# Designing a minibinder against a ricin B lectin domain-containing protein

The target was a ricin B lectin domain-containing protein from Paniceae, or possibly one domain of it.

Target sequence: MPQHIRIFCREDINLSVAVRGSTVVLARTNPADESQHWVQEFSGSGMVTDDEGQRAFALVNKATGLALVNKNLITPSDNNLHVQLAPYFGDVRVDLSMLWTLGAADLGGGFREVRVLRDTTQTLNGLGGNVRDGTVVGIFPSHQESPNAVWNLAPVHVSDAE

Starting binder: MTEAEQRRVILKLREQILLLKLEISRNPNMTVEEGRDIERRADEAMAAFKKETNGDLPEKLQRLAARMYARAKEAIRAALRR

A model of the two together, with the target as the first chain:
């Protein structure tokens, strides 16, 4: 189901996940900015699901063609919490670090966790909270009640993408 | 076992199982022989997990491992029915 999406943060719905240079950040939503547009790609994951039956997917940035990845081993003492970007080659070279699932629970208003397939206790996070334009996006232990840790994947209209 | 060791062994098993499930998903015409080979590798991963933990694992994590293994077995069966 190839659709272009934006990924809004509950803590401030005017902030969307974007690529800025080599870093993934929250940026003030700009409908024309393809660095804030993503494709939810299911083809490379086959029918793999997490333990809740949610189908795994890659998130591929429209502006760069790079996939969102978590290559770090997450521990409580590891301070490298940033997500990374890697080349996406579709069905040939999908690495497990490129795969995410949505939490099955709607946490209100269509907001859900975006979980690391390899370790679903870890989720996408606007690091540090108190989010603003430039907040770094990373991985952090799941806290469903933290508004910087829950997301709305919303379709991009074709006219908005222009 | 420390909490860090528990996390390491469960995530190792999880990654092994996920890779087998990807292999199943990418083979639309899986043969019985291929299914047996994948099942053997799942069994080997589970056996290694049990040996490394030596029964010293919280019940919650034991149930998680069992679910991952059971779902891998079901994926094999579903693929062979195709």
């Amino acid at each position: 189901m190839p659709q272009h999406i934006r990924i809004f943060c509950r803590e401030d719905i005017n902030l969307s996940v974007a690529v800025r240079g080599s870093t993934v950040v929250l940026a003030r939503t700009n409908p024309a900015d393809e660095s804030q547009h993503w494709v939810q790609e299911f083809s490379g994951s086959g029918m793999v699901t997490d333990d809740e039956g949610q189908r795994a997917f890659a998130l591929v940035n429209k502006a760069t063609g790079l996939a969102l990845v978590n290559k770090n081993l997450i521990t409580p003492s590891d301070n490298n919490l940033h997500v990374q970007l890697a080349p996406y080659f579709g069905d040939v070279r999908v690495d497990l670090s490129m795969l995410w699932t949505l939490g099955a629970a709607d946490l209100g208003g269509g907001f859900r966790e975006v979980r690391v397939l390899r370790d679903t206790t870890q989720t996408l996070n606007g690091l540090g909270g108190n989010v603003r334009d430039g907040t770094v996006v990373g991985i952090f232990p799941s806290h469903q009640e933290s508004p910087n840790a829950v997301w709305n994947l919303a379709p991009v209209h074709v006219s908005d993408a222009e | 076992m420390t909490e860090a060791e528990q996390r390491r062994v469960i995530l190792k098993l999880r990654e092994q199982i996920l890779l087998l499930k990807l292999e199943i998903s990418r083979n639309p015409n899986m043969t019985v022989e291929e299914g047996r080979d994948i099942e053997r590798r799942a069994d080997e991963a589970m056996a290694a997990f049990k040996k490394e933990t030596n029964g010293d694992l919280p019940e919650k994590l034991q149930r998680l491992a069992a679910r991952m293994y059971a779902r891998a077995k079901e994926a094999i069966r579903a693929a062979l029915r195709r």

Every structure and binding outcome described here was predicted by computation rather than measured.

## Trial 1: I24V

We began with I24V, which left predicted binding about the same. Neither isoleucine nor the smaller valine made steady contact with the target from this spot on helix 1. Nearby, binder R26 gained a hydrogen bond to the backbone of target D91, to no evident benefit. The starting design remained the current lead.

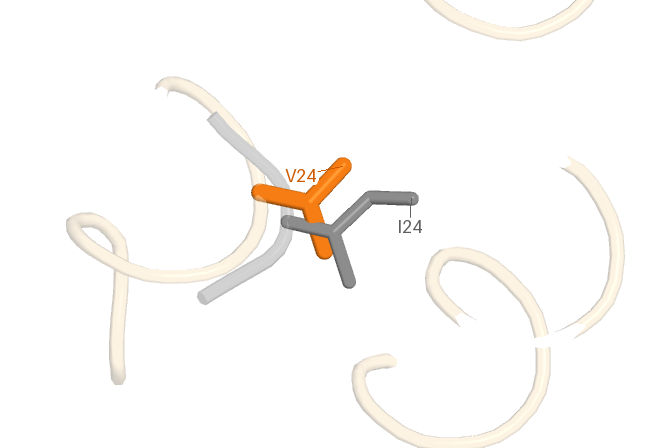
I24V is shown with the old side chain gray and the new one orange; target residues, blue in close-ups, are too distant to appear here. These views use one predicted model apiece and draw its polar contacts as dashes; the description keeps to bonds found in a majority of the models.

## Trial 2: R7Y/L18I/K21G

R7Y/L18I/K21G came out far behind in the prediction. Tyrosine turned position 7's salt bridge with target D119 into a hydrogen bond, while isoleucine still rested against target L96 and L117. Glycine replaced a lysine that had only grazed the target, though it may have destabilized helix 1. Binder E15 also gained contact with target R118, and binder R14 lost its hydrogen bond to the target's L117 backbone. No single substitution could be blamed, and none was kept.

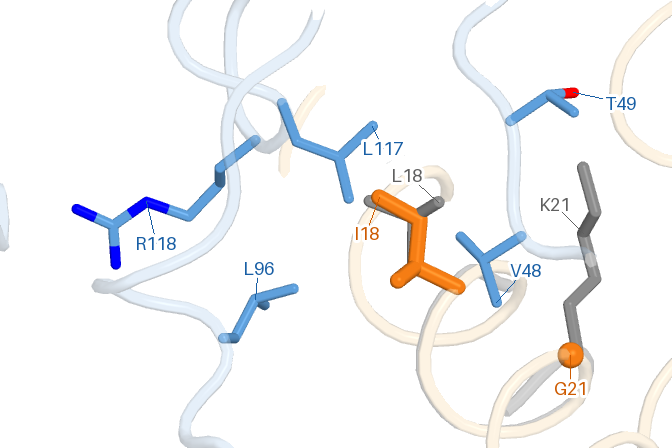
L18I and K21G are shown with target V48, T49, L96, L117 and R118.

## Trial 3: R26Q

The calculation was indifferent to R26Q. On helix 1, arginine had merely brushed target D91 and V94, and glutamine lay just as lightly against target G44 and V94, so there was apparently little to lose. Binder R14 again lost its bond to the target's L117 backbone. The current lead stayed.

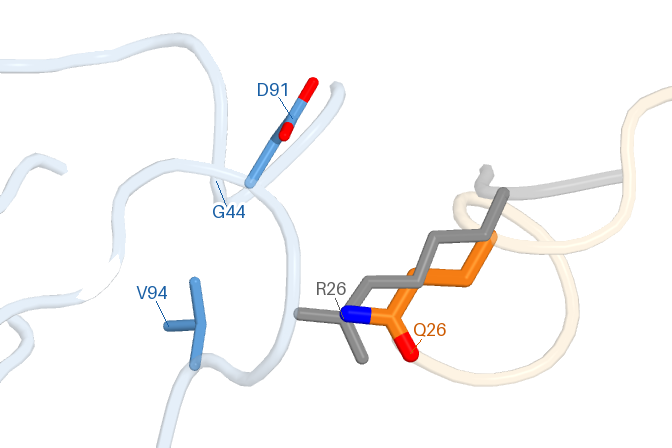
R26Q is shown near target G44, D91 and V94.

## Trial 4: L18W

L18W was predicted to weaken binding severely. The leucine on helix 1 had nestled against target L96 and L117, but with tryptophan the model could not place the binder reliably. This hydrophobic patch probably had too little room for so large a ring, and leucine was retained.

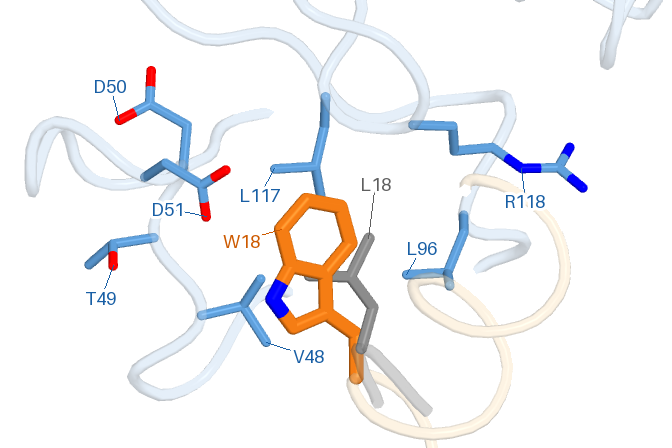
L18W is shown with target residues including V48, L96, L117 and R118.

## Trial 5: R26K

R26K came out level with the current lead and was set aside. Lysine kept the positive charge and exchanged arginine's glancing contacts with target D91 and V94 for a hydrogen bond to the target's G44 backbone. Such a bond may be worth little when water can satisfy the same groups.

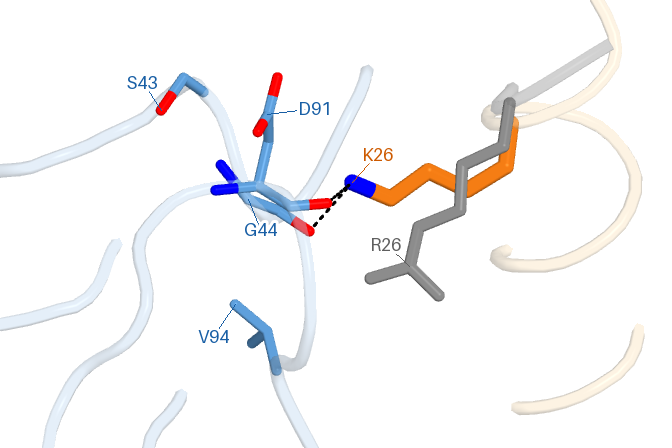
R26K is shown beside target S43, G44, D91 and V94.

## Trial 6: R14D

The calculation strongly disfavored R14D. From helix 1, arginine had formed a salt bridge with target D51, hydrogen-bonded to the backbone of target L117 and R118, and leaned on the latter. The aspartate variant had no dependable placement and was discarded. A likely reason was repulsion from the target's acidic D50, D51 and D119.

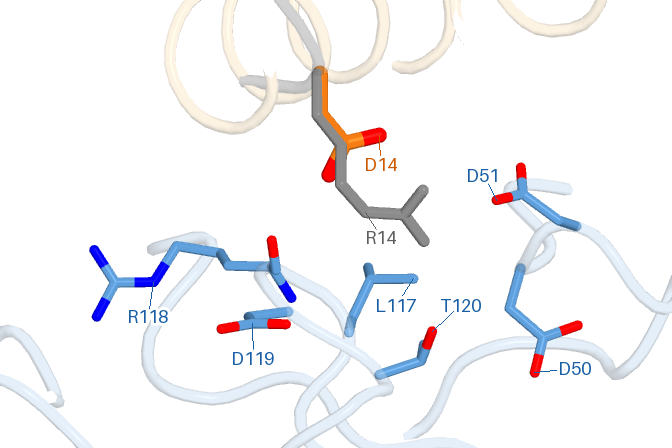
R14D is overlaid on the earlier design's pose, near target D50, D51, L117, R118 and D119.

## Trial 7: L11R/E15V/L18R

With L11R/E15V/L18R, the design was far less likely to bind, by the model. Binder L11 had rested on target D119, binder E15 had skimmed target L96 and R118, and binder L18 had covered target L96 and L117. The variant's position was too uncertain to assign new contacts. Putting a charge against those target leucines was a plausible cause, but the substitutions were not separated, and all were dropped.

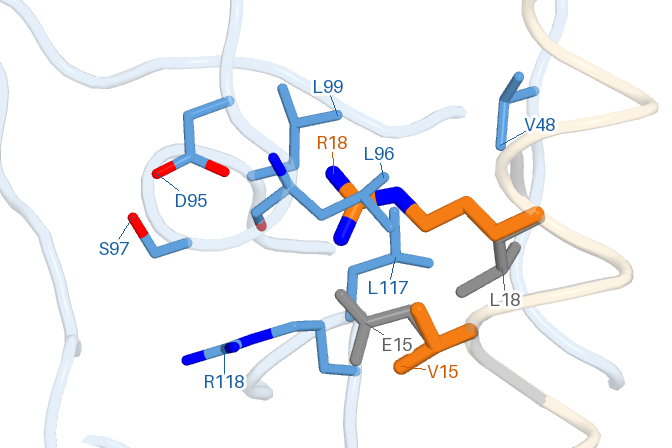
L18R and E15V are overlaid on the earlier design's pose, near target V48, L96, L117 and R118.

## Trial 8: L11H

L11H brought a predicted loss. Where leucine had lain against target D119, histidine settled against target I74. Binder R7 lost its salt bridge to target D119, and binder R14 its bond to the target's L117 backbone, although binder R71 gained one to the target's D50 backbone. Histidine may have unsettled this stretch of helix 1, and it was not adopted.

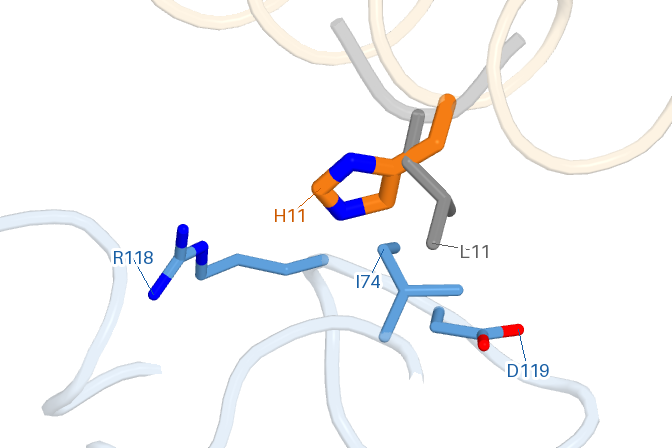
L11H is shown with target I74, R118 and D119.

## Trial 9: R71L

On helix 3, R71L made no appreciable difference to the prediction. Arginine had held target D51 through a salt bridge and a backbone hydrogen bond, whereas leucine scarcely reached it. The contacts did not explain why this cost so little. The starting design was still the current lead.

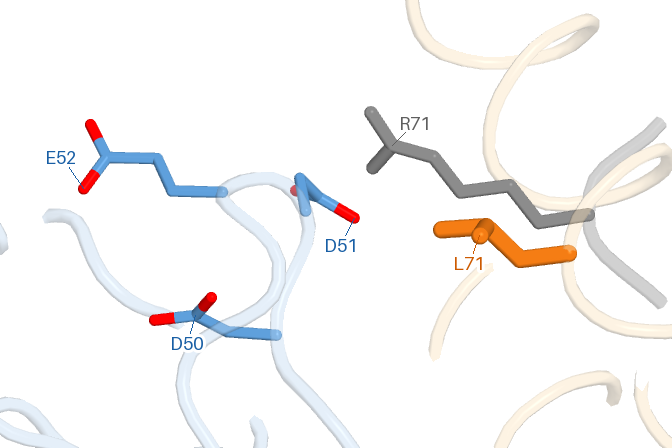
R71L is shown beside target D50, D51 and E52.

## Trial 10: R14I

R14I came out ahead in the prediction and became the current lead. It gave up arginine's salt bridge to target D51 and its backbone hydrogen bonds, leaving only faint contact with target L117 and R118. Elsewhere, binder L18 gained packing against target R118, binder S25 met target G44, and binder R26 hydrogen-bonded to the target's V92 backbone, while binder L22 left target S45.

A compact, uncharged side chain perhaps let helix 1 seat better, without the repulsion suspected for aspartate. A residue rich in contacts had turned out to be replaceable.

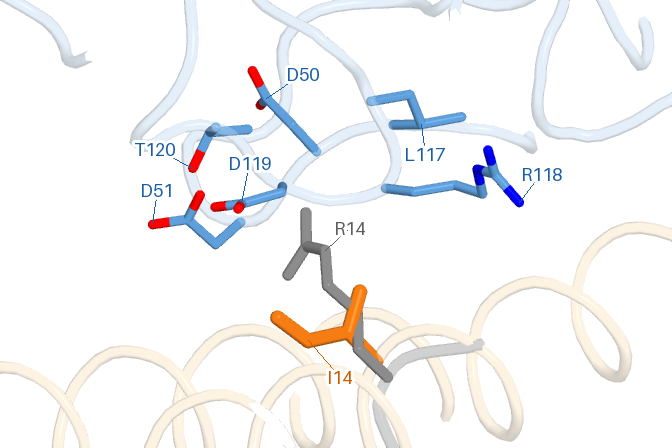
R14I is shown among target D50, D51, L117, R118, D119 and T120.

## Trial 11: L64K

Added to R14I, L64K was predicted to strengthen binding. Leucine on helix 3 had offered target D51 only nonpolar contact. Lysine preserved that packing and added a salt bridge to the same aspartate and a hydrogen bond to target T120. A long hydrocarbon stem with a charged tip seemed well suited to this acidic spot. The current lead now carried R14I/L64K.

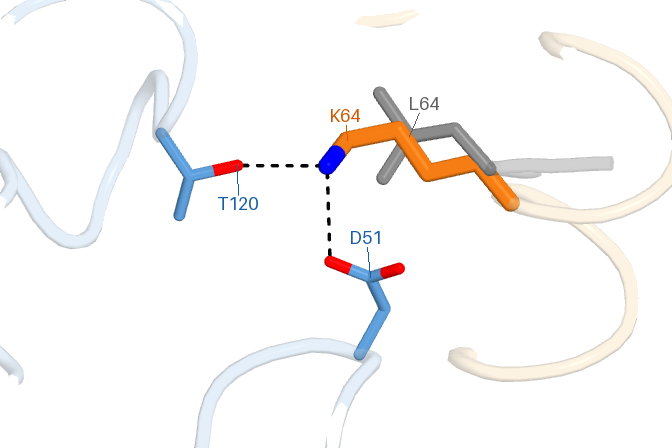
L64K is shown with target D51 and T120.

## Trial 12: R26Q

R26Q, tried on this new background, came out behind in the prediction and was rejected. By now arginine was hydrogen-bonding to the backbone of target V92 and V94, while glutamine hardly reached target D91. New contacts from binder K21 to target V48 and from binder S25 to the target's M47 backbone did not compensate. Unlike in trial 3, the arginine apparently had something to lose.

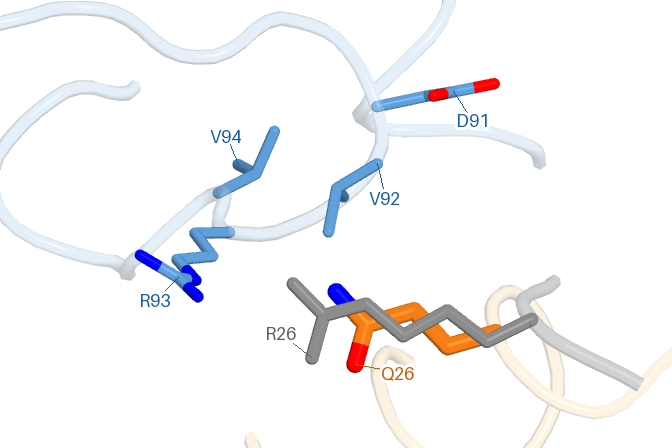
R26Q is shown alongside target D91, V92, R93 and V94.

## Trial 13: L11R

L11R was disfavored by the calculation. Arginine kept leucine's contact with target D119, added a salt bridge to it and reached target L73, while binder E15 paired with target R118. These added contacts did not account for the result, though stripping water from charged groups can cost more than pairing them repays. The current lead kept its leucine.

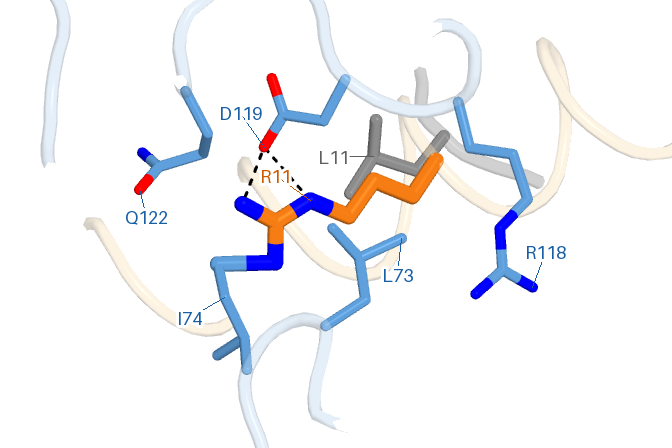
L11R is shown with target L73, I74, R118, D119 and Q122.

## Trial 14: I14V

I14V produced neither a predicted gain nor a loss. Isoleucine had grazed target R118, and valine grazed target L117 and R118; binder M68 also lost its packing against target D50. Either branched, nonpolar residue seemed adequate at a position making so little contact. Isoleucine stayed.

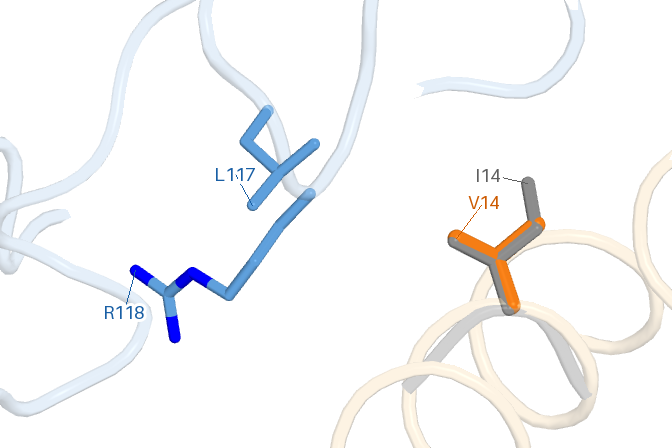
I14V is shown next to target L117 and R118.

## Trial 15: K21M/R26Q/E59P

The calculation favored K21M/R26Q/E59P, and all three joined the current lead. Methionine traded lysine's hydrogen bonds with target T49 for hydrophobic contact with target V48. Glutamine lost arginine's bond to the target's V94 backbone but kept the one to target V92 and packed against that residue. Position 59, on helix 3, had no lasting target contact before or after.

Binder S25 and A78 also closed in on target M47, and binder R71 hydrogen-bonded to the target's E52 backbone. Better packing around target M47 and V48 was a reasonable explanation, but the credit belonged to the set, particularly as R26Q alone had been disfavored on the same background.

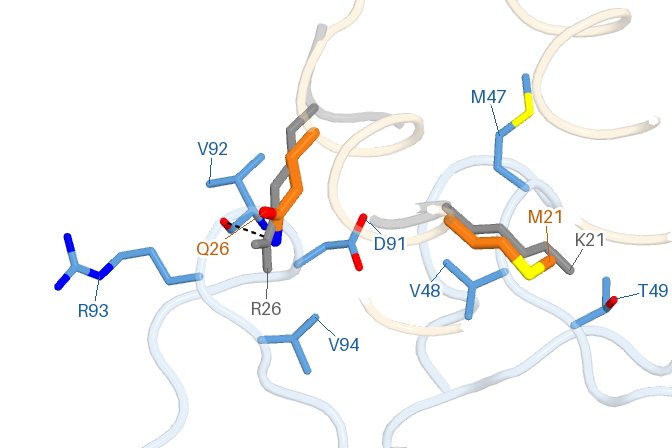
R26Q and K21M are shown with target residues including M47, V48, T49, V92 and V94.

## Trial 16: I14R/A78G/R82D

I14R/A78G/R82D gave a large predicted loss and was not kept. The restored arginine recovered its bonds to target D51, L117 and R118, and binder R71 gained bonds to target T49 and D51. However, binder A78 and R82 had both pressed against target M47, and neither replacement did. Packing also disappeared between binder M21 and target V48, binder S25 and target M47, and binder K64 and target D51. The polar bonds seemingly could not make up for the lost packing, though each substitution's share remained unknown.

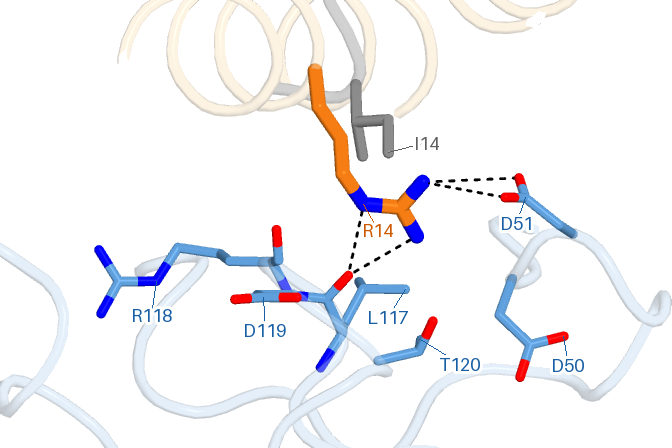
I14R is shown among target D50, D51, L117, R118, D119 and T120.

## Trial 17: R7K

With R7K, the design was about as likely to bind as before, by the model. Lysine preserved arginine's salt bridge to target D119, suggesting that either positive side chain could serve here on helix 1. Binder S25 gained a hydrogen bond to the target's M47 backbone, but the current lead was unchanged.

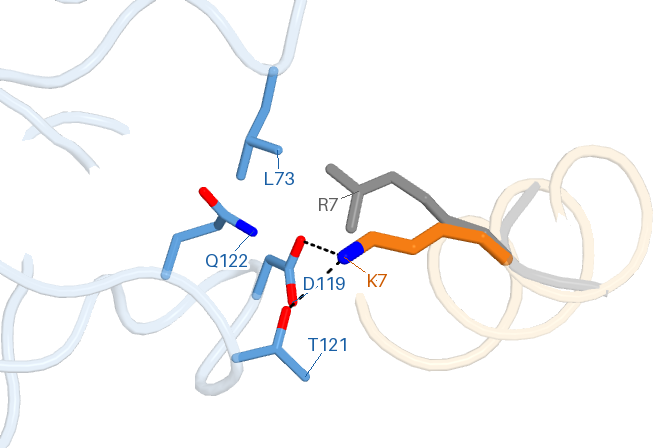
R7K is shown with target L73, D119, T121 and Q122.

## What the predictions favored for this target

The best design emerged from trial 15 and carried R14I/K21M/R26Q/E59P/L64K. It came out far ahead of the starting binder in the prediction, with a confidently modelled interface.

Final binder: MTEAEQRRVILKLIEQILLLMLEISQNPNMTVEEGRDIERRADEAMAAFKKETNGDLPPKLQRKAARMYARAKEAIRAALRR

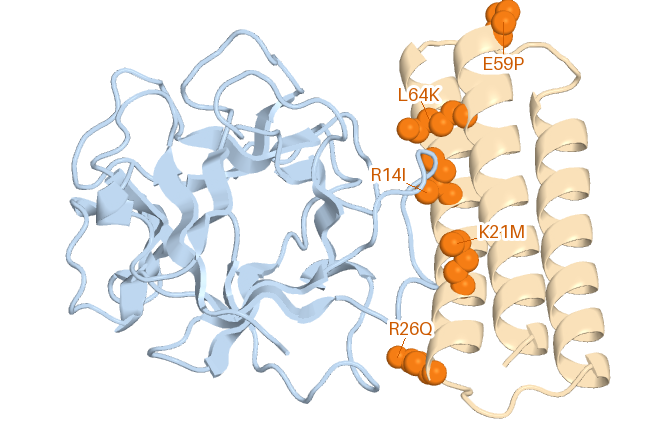
The whole final complex is shown with the target pale blue, the binder pale orange and the side chains that differ from the start as orange spheres.

The predictions favored nonpolar side chains of moderate size along helix 1. Binder L18 lay against target L96, L117 and R118, binder L19 against target L96, binder L11 against target D119, and binder M21 against target V48. Binder I24, S25, A78 and R82 gathered around target M47. Binder Q26 hydrogen-bonded to the target's V92 backbone, although the preferred side chain there depended on the rest of the design.

At the target's acidic loops, the calculation favored positive charge in particular places: lysine at binder position 64 for target D51, and arginine or lysine at binder position 7 for target D119. Binder R67, M68 and R71 also engaged target D51, though R71 had been dispensable in the starting design. Binder position 14 did best with uncharged isoleucine or valine, despite its acidic surroundings.

The predictions argued against tryptophan at binder position 18, aspartate or arginine at 14, and histidine or arginine at 11. They also disfavored combinations that put glycine into a helix, charged position 18 or stripped the packing from target M47. Extra salt bridges alone were no assurance of a predicted gain.